The target was a nucleotidyl transferase of the AbiEii/AbiGii toxin family from Gordonia, possibly a single domain of the full protein.

Target sequence: MAYASEEAFRAGLKARLSAEARTSRFSRDELAQTVTLQLFLARLFRSPDADQWILTGGTALQFRAPTQARPTADADLATRLDAEHMQHSLRQAAHPGPGDFGEFDITITATRSPGLFAGRIRYNIAGQRFSDATLDLATHREMLLPPNQCELH

Its site combined hydrophobic helical surfaces with charged side chains and neighboring loops. The starting design was an 89-residue minibinder.

Starting sequence: MSEEFKKQLKRVKDELEEFKEESKKMSIGEAVILLTIIFFGYLRLVEIAYEEKDEESEKVLKELYNEIKEAVKKNDKVGISFDLFFEKH

Modelled complex:
């Protein structure tokens, strides 16, 4: 159902997550982190630079291993972009499209390894922090594989 | 199937039908939220079936998994961002 305002969206989201948490072994905060990560990824893979990115391995919500499943709070991403253009690309995904709500605040930090960065995405709805998640970012990757391929061997 | 499993299954199937019927009209945020809730509901069902060791529940879960996977693949808002949630066949 479409929400009339950003405040209504925030309230609806909180209510849905609270209801789900009542029957889940995961906390409301863990559910919120998963939503935050998945929303950012959805915006990135619909952005103008989507074909420059691959969602690679990493922690994900497991569908068939019930006692081993963990909510994901991070994602591994690879891009052929250099560090400057990678940052620009991520910030393009920070903004909502038509009919969508909430803004991401993104912090990117270099690691000790060249071309590898840590990202923190913070989701704000109606001017209030909702939750955050992390990204592991690899730049300058040769894209010899088809884009968006997540085949695990 | 236990009554707890049946109750949770109905909830997840109702949510999945809402996603399938309404996702074209949903914002990206709404679609992501509903699909994430469906995934967590599915995990709860797997937990129940594991505790009960029920073959019928396991068969139902395999069918539900495939139904969710197909619904996600067909959705242009969320498909790629949820790919890591599915095991490669």
């Amino acid at each position: 159902m479409a929400y009339a305002s950003e405040e209504a969206f925030r309230a609806g989201l909180k209510a849905r997550l609270s209801a789900e948490a009542r029957t889940s072994r995961f906390s409301r905060d863990e559910l919120a982190q998963t939503v935050t990560l998945q929303l950012f990824l959805a915006r990135l893979f619909r952005s103008p630079d989507a074909d420059q990115w691959i969602l690679t391995g990493g922690t994900a919500l497991q569908f068939r291993a019930p006692t081993q499943a963990r909510p994901t709070a991070d994602a591994d991403l690879a891009t052929r972009l250099d560090a400057e253009h990678m940052q620009h690309s991520l910030r393009q995904a920070a903004h909502p499209g038509p009919g969508d709500f909430g803004e991401f605040d993104i912090t990117i930090t270099a690691t000790r390894s060249p071309g590898l960065f840590a990202g923190r995405i913070r989701y704000n709805i109606a001017g209030q922090r909702f939750s955050d998640a992390t990204l592991d970012l690899a730049t300058h990757r040769e894209m010899l594989l088809p884009p968006n391929q997540c085949e695990l061997h | 199937m236990s009554e707890e499993f049946k109750k949770q299954l109905k909830r997840v199937k109702d949510e999945l039908e809402e996603f399938k019927e309404e996702s074209k009209k949903m914002s990206i945020g709404e679609a992501v939220i509903l699909l994430t809730i469906i995934f967590f509901g599915y995990l709860r069902l797997v937990e129940i079936a594991y505790e009960e060791k029920d073959e019928e529940s396991e068969k139902v879960l395999k069918e539900l998994y495939n139904e969710i996977k197909e619904a996600v693949k067909k959705n242009d808002k969320v498909g790629i961002s949820f790919d890591l949630f599915f095991e490669k066949h």

The binder's second helix lay across target F9, L13, L31 and V35 and reached the loop carrying F63 and P66. Its first helix faced target E20 and T23, while its C-terminal region met target L41, A42, F45 and R46. All structures and binding effects described here were computed, not measured.

The first mutant was S81->V/K88->L, in the binder loops flanking helix 4. S81 had rested against target L41 and A42, while K88 had no lasting partner. Introducing the pair raised predicted affinity, and this mutant became the current lead. The binder shifted, placing V81 against target F45 and R46, with L88 just reaching target R64. A nonpolar valine plausibly suited that patch better than serine, although neither substitution was tested alone.

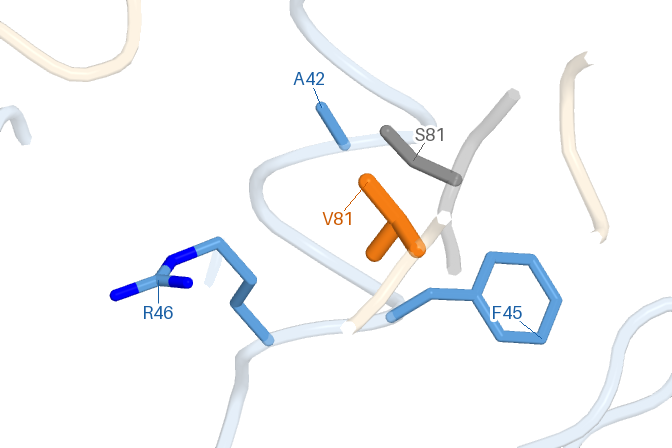
S81->V near target A42, F45 and R46, with the old binder laid onto the new pose, the old side chain gray, the new one orange and target residues blue. Throughout, dashed lines are the polar contacts of just the one model drawn; the description keeps to bonds found in a majority of the models.

L34->F/T36->I changed helix 2, where L34 had grazed target M1 and R16 and T36 had touched target V35. Following these substitutions, the binder was expected to bind less tightly than the current lead. F34 lay against target R16, and I36 against target T34, V35 and Q38. Binder E18 lost its salt bridge to target R16 while binder E15 gained one, so the added bulk may have disturbed its surroundings.

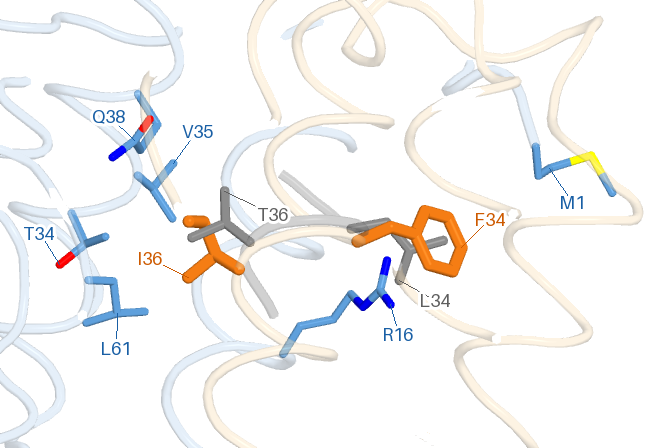
L34->F/T36->I with target M1, R16, T34, V35 and Q38.

In E47->A/F86->Y, the helix 2 glutamate had formed a salt bridge with target R25, and the helix 4 phenylalanine had contacted target F63. Modelled binding strength seemed lower than for the current lead. Y86 kept that contact and added a hydrogen bond to target Q38, but A47 hardly reached R25. The missing charge pair was a plausible cost.

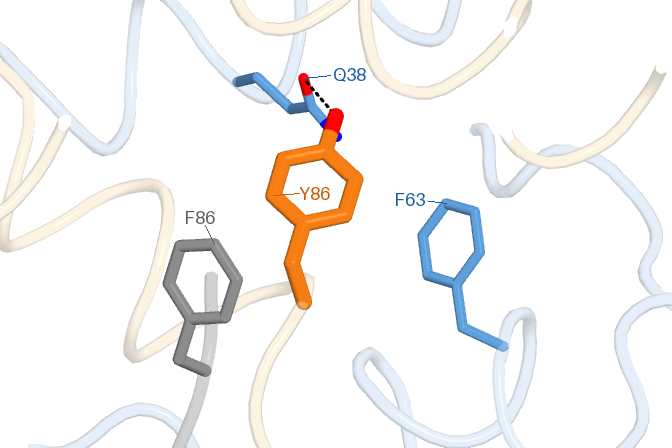
F86->Y with target Q38 and F63, the old binder laid onto the new pose.

Q8->Y/V81->D was evaluated next. Q8, in helix 1, had brushed target T23, and V81 had sat against target F45 and R46. This mutant was predicted to bind far more weakly than the current lead. The pose moved, with Y8 meeting T23 and D81 finding no stable partner. A carboxylate probably suited the nonpolar patch poorly despite the nearby arginine, though the tyrosine may have contributed.

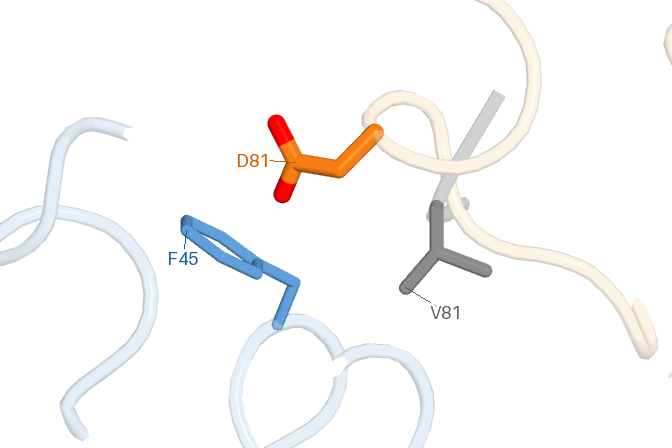
V81->D beside target F45, the old binder superposed on the new pose.

Q8->F/E87->F replaced two binder residues with only glancing contacts, Q8 with target T23 and the loop residue E87 with target R64. Introducing them sharply lowered computed affinity. F8 settled against T23, while F87 held no consistent contact. Some packing was lost elsewhere, including binder I80 against target R46, but the contacts did not readily explain so large a drop.

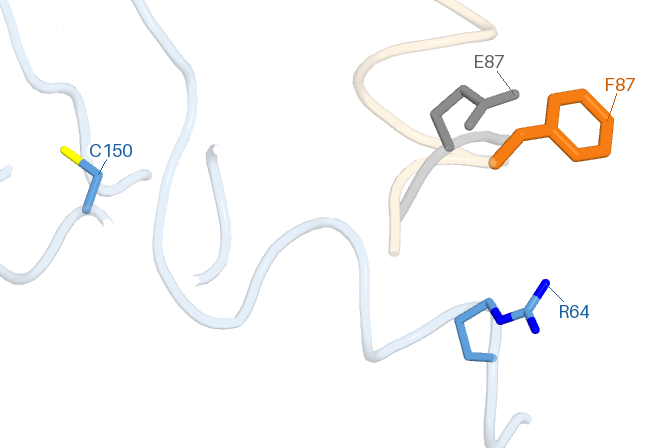
E87->F with target R64 and C150.

E18->Q/L84->H involved helices 1 and 4. E18 had paired with target R16 and hydrogen-bonded to the target M1 backbone, and L84 had touched target L41, A42 and C150. Following the change, predicted binding was less tight. Q18 made only faint contact with its former partners, and H84 lay against target L55. Either losing the salt bridge or putting a polar ring on a hydrophobic surface could have been responsible.

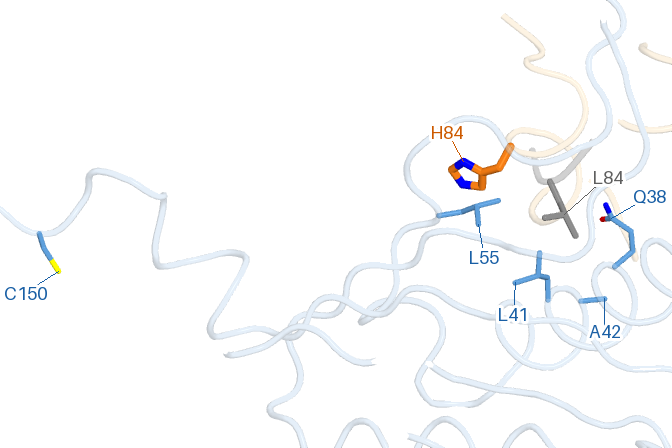
L84->H among target Q38, L41, A42, L55 and C150.

E47->Q/F86->G returned to the binder residues that engaged target R25 and F63, respectively. Computed binding strength seemed far lower than for the current lead. Q47 hydrogen-bonded to R25 without a charge to match it, and G86 only skimmed target A60. The fall exceeded that for E47->A/F86->Y, perhaps because glycine removed the aromatic contact and loosened helix 4.

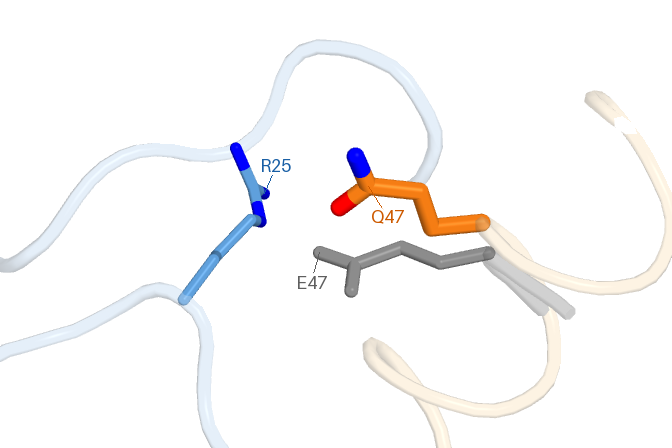
E47->Q beside target R25.

The next mutant evaluated was F39->A/H89->N. F39, in helix 2, had leaned on target L61 and F63, and the terminal H89 had lightly touched target Q62. It was modelled to bind more weakly than the current lead. N89 contacted Q62 and F63 and hydrogen-bonded to the L61 backbone, whereas A39 scarcely reached F63. The new terminal contacts apparently did not make up for the lost ring.

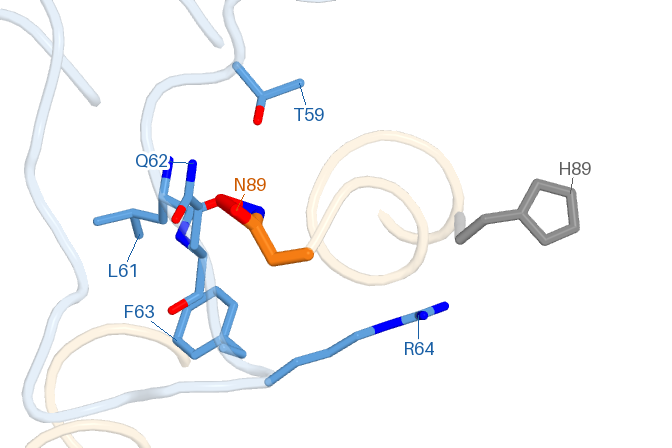
H89->N with target L61, Q62, F63 and R64, the old binder laid onto the new pose.

I33->V/L43->Q altered helix 2, where I33 had contacted target F9, L13 and V35, and L43 target F26. Introducing these substitutions raised predicted affinity, and they joined S81->V/K88->L in the current lead. V33 fitted against target M1, L13 and V35. Q43 lay against target P66 and hydrogen-bonded to the backbone there and at target A69. An amide suited to exposed loop backbone may have helped, as may new packing of binder M26 on the target's N-terminus, but the two substitutions could not be separated.

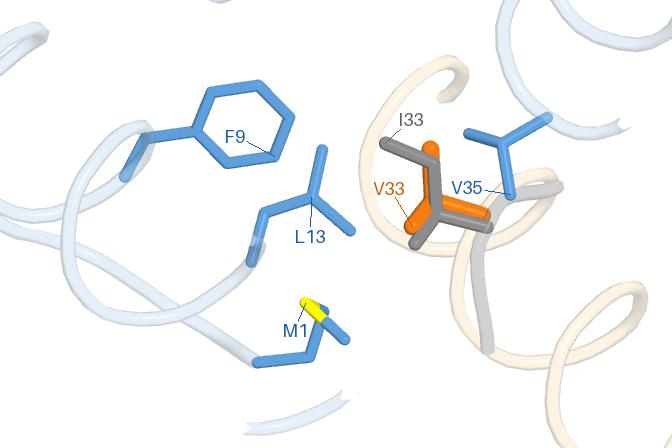
I33->V among target M1, F9, L13 and V35.

I28->A/F39->Q also lay in helix 2. In the new lead, I28 touched target R46, and F39 nestled among target L61, Q62, F63, P66 and A69. Following the substitutions, the binder was expected to bind about as tightly as the current lead, which was retained. A28 still reached R46, and Q39 kept F63 while hydrogen-bonding to target Q38. That bond may have offset the reduced packing.

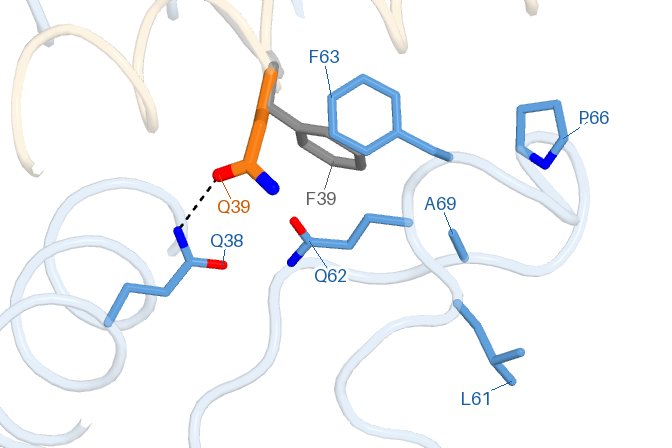
F39->Q with target Q38, L61, F63, P66 and A69.

In L34->R/E47->M, the leucine had rested on target M1 and the glutamate had paired with target R25. Predicted binding strength seemed lower than for the current lead. R34 sat close to the positive charge of target R16, while M47 touched R25 without a salt bridge. Both changes probably made helix 2 a poorer electrostatic match for these arginines.

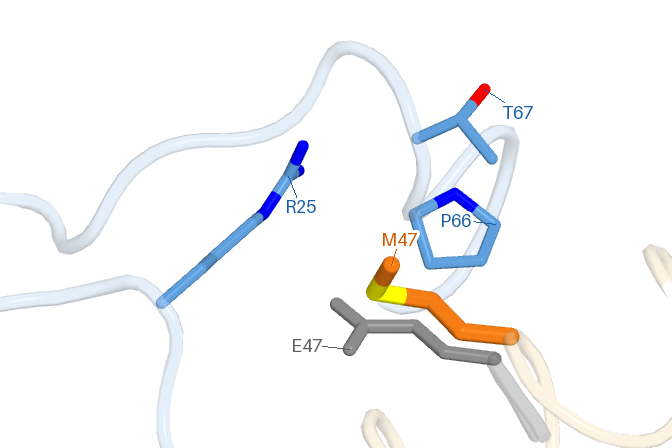
E47->M with target R25, P66 and T67.

F39->M/H89->N was then evaluated. F39 had contacted the target loop from L61 to A69, and H89 had lain against target L55, hydrogen-bonding to its backbone. This mutant was computed to bind about as strongly as the current lead and was not carried forward. M39 retained only target F63, and N89 had no persistent contact, suggesting that neither the full ring at 39 nor the terminal bond was essential.

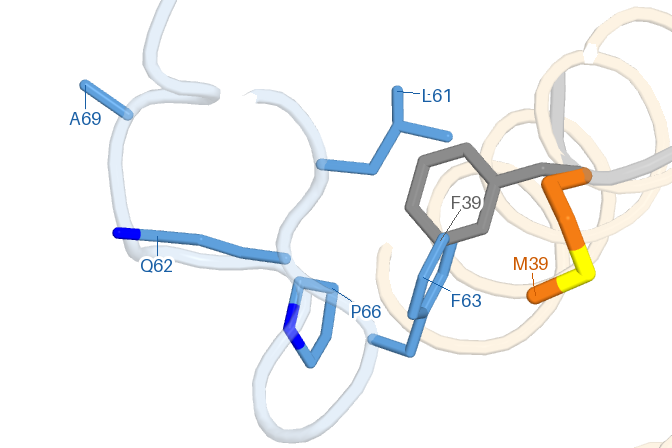
F39->M with target L61, Q62, F63, P66 and A69.

F39->M/I68->L combined the same substitution at the loop-facing F39 with one in helix 3, where I68 had touched target F63. Introducing the pair lowered modelled affinity. Neither M39 nor L68 stayed in contact with the target. Since methionine had been tolerated alongside H89->N, the altered shape at 68, alone or together with M39, probably weakened the hold on F63.

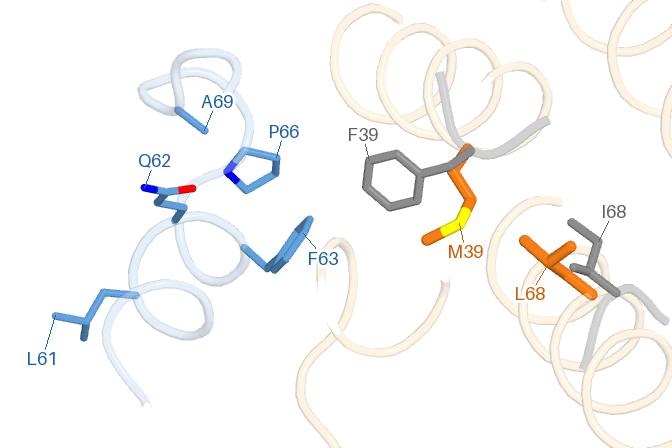
F39->M/I68->L with target L61, Q62, F63, P66 and A69.

L88->N/H89->N changed the binder's tail, where L88 had met target Q62 and H89 target L55. Following these substitutions, predicted binding was about as tight as before, and the current lead stayed. Neither asparagine found a lasting partner, and backbone hydrogen bonds from binder L84 and F86 to target Q62 disappeared. The tail's contacts therefore seemed to contribute little.

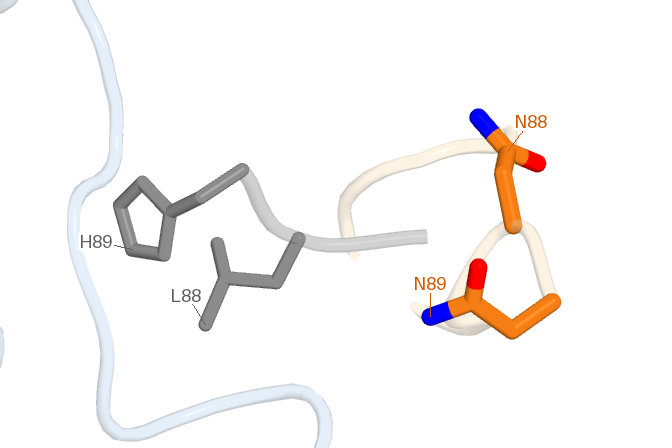
L88->N/H89->N, the old binder laid onto the new pose, with no target residue near enough to draw.

In E30->K/H89->R, E30 near the start of helix 2 had been tucked among target M1, A2, F9 and F101, hydrogen-bonding to the target Y3 backbone. H89 had contacted target L55. Computed binding strength seemed far lower than for the current lead. The binder shifted, K30 merely grazed target D100, and R89 was disengaged. As H89 had been replaceable by asparagine, charge reversal at 30 and lost contact with the target's N-terminus were the likelier cause.

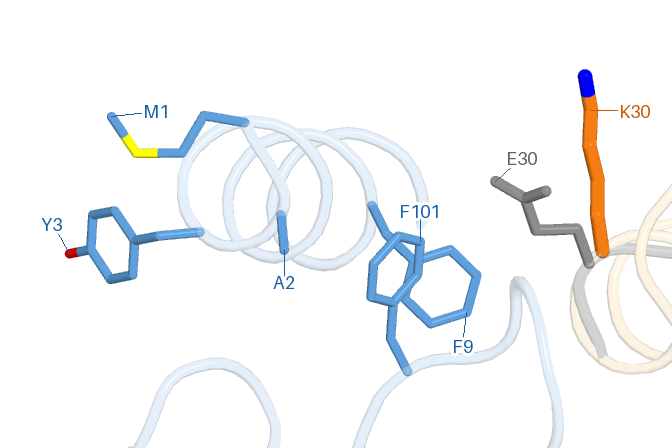
E30->K with target M1, A2, Y3, F9 and F101.

G29->A/I37->H was evaluated in helix 2. The G29 backbone had hydrogen-bonded to target D100, and I37 had lain along target R16. This mutant was predicted to bind far more weakly than the current lead. A29 kept its bond and touched target F9 and L39, while H37 hydrogen-bonded to target R16 and E20. However, the pose moved and binder E18 lost its salt bridge to R16. Crowding by the new methyl group or competition from histidine may have outweighed the added contacts.

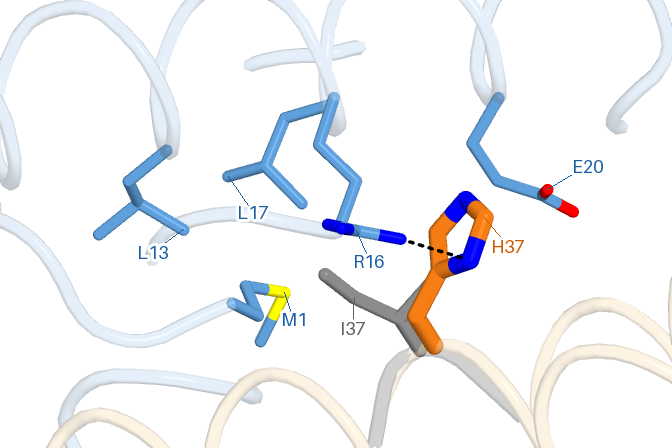
I37->H with target L13, R16, L17 and E20.

E15->D/L35->I made conservative changes in helices 1 and 2. E15 had sat near the like-charged target E20, and L35 had touched target F63. Introducing them left predicted affinity about unchanged, so they were not adopted. D15 formed a salt bridge with target R16, but I35 lost contact and binder R11 lost its bridge to E20. Gains and losses may have cancelled.

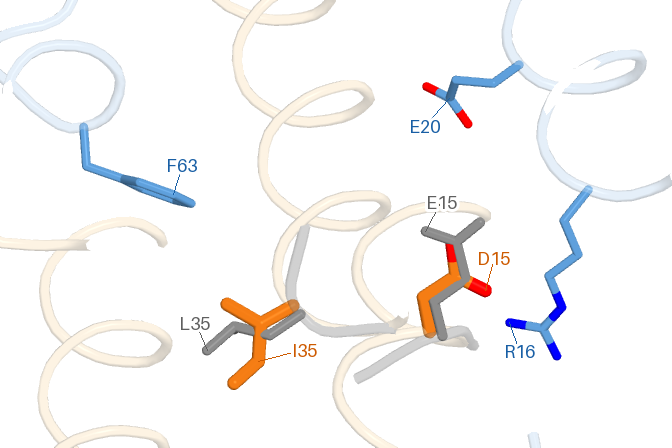
E15->D/L35->I with target R16, E20 and F63.

The best design overall carried I33->V/L43->Q/S81->V/K88->L. It was predicted to bind far better than the starting design, with a confidently modelled interface.

Final sequence: MSEEFKKQLKRVKDELEEFKEESKKMSIGEAVVLLTIIFFGYQRLVEIAYEEKDEESEKVLKELYNEIKEAVKKNDKVGIVFDLFFELH

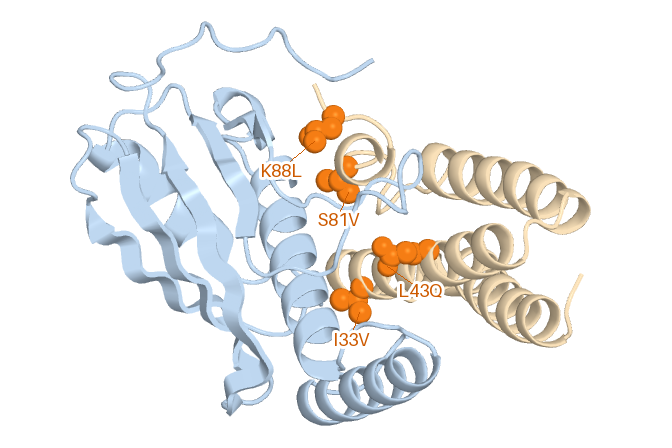
The final complex, with the target pale blue, the binder pale orange and the side chains of I33->V/L43->Q/S81->V/K88->L as orange spheres.

The predictions favored a helix 2 with a nonpolar center and specific polar partners toward its ends, although paired substitutions left each position's role an inference. Binder V33, T36, I37 and F40 covered the target's helical face. Small G29 and acidic E30 fitted beside target D100 and the target's N-terminus, while an amide at binder 43 engaged the backbone of target P66 and A69. Acidic side chains at binder 18 and 47 matched target R16 and R25. Hydrophobic V81 and L84 suited the target surface from L41 to R46, and binder F39, I68 and F86 gathered around target F63.

Position 39 tolerated glutamine or methionine in some pairings, and binder 15, 28, 35, 88 and 89 also allowed some change. The predictions disfavored mutants that removed the acids at binder 18, 30 or 47, placed a positive charge beside target R16, put aspartate at 81 or histidine at 84, or cut 39 or 86 down to a minimal residue. They also disfavored those with aromatics at 8 or 87, leucine at 68, or bulkier residues at 29, 34, 36 or 37, even where new contacts formed.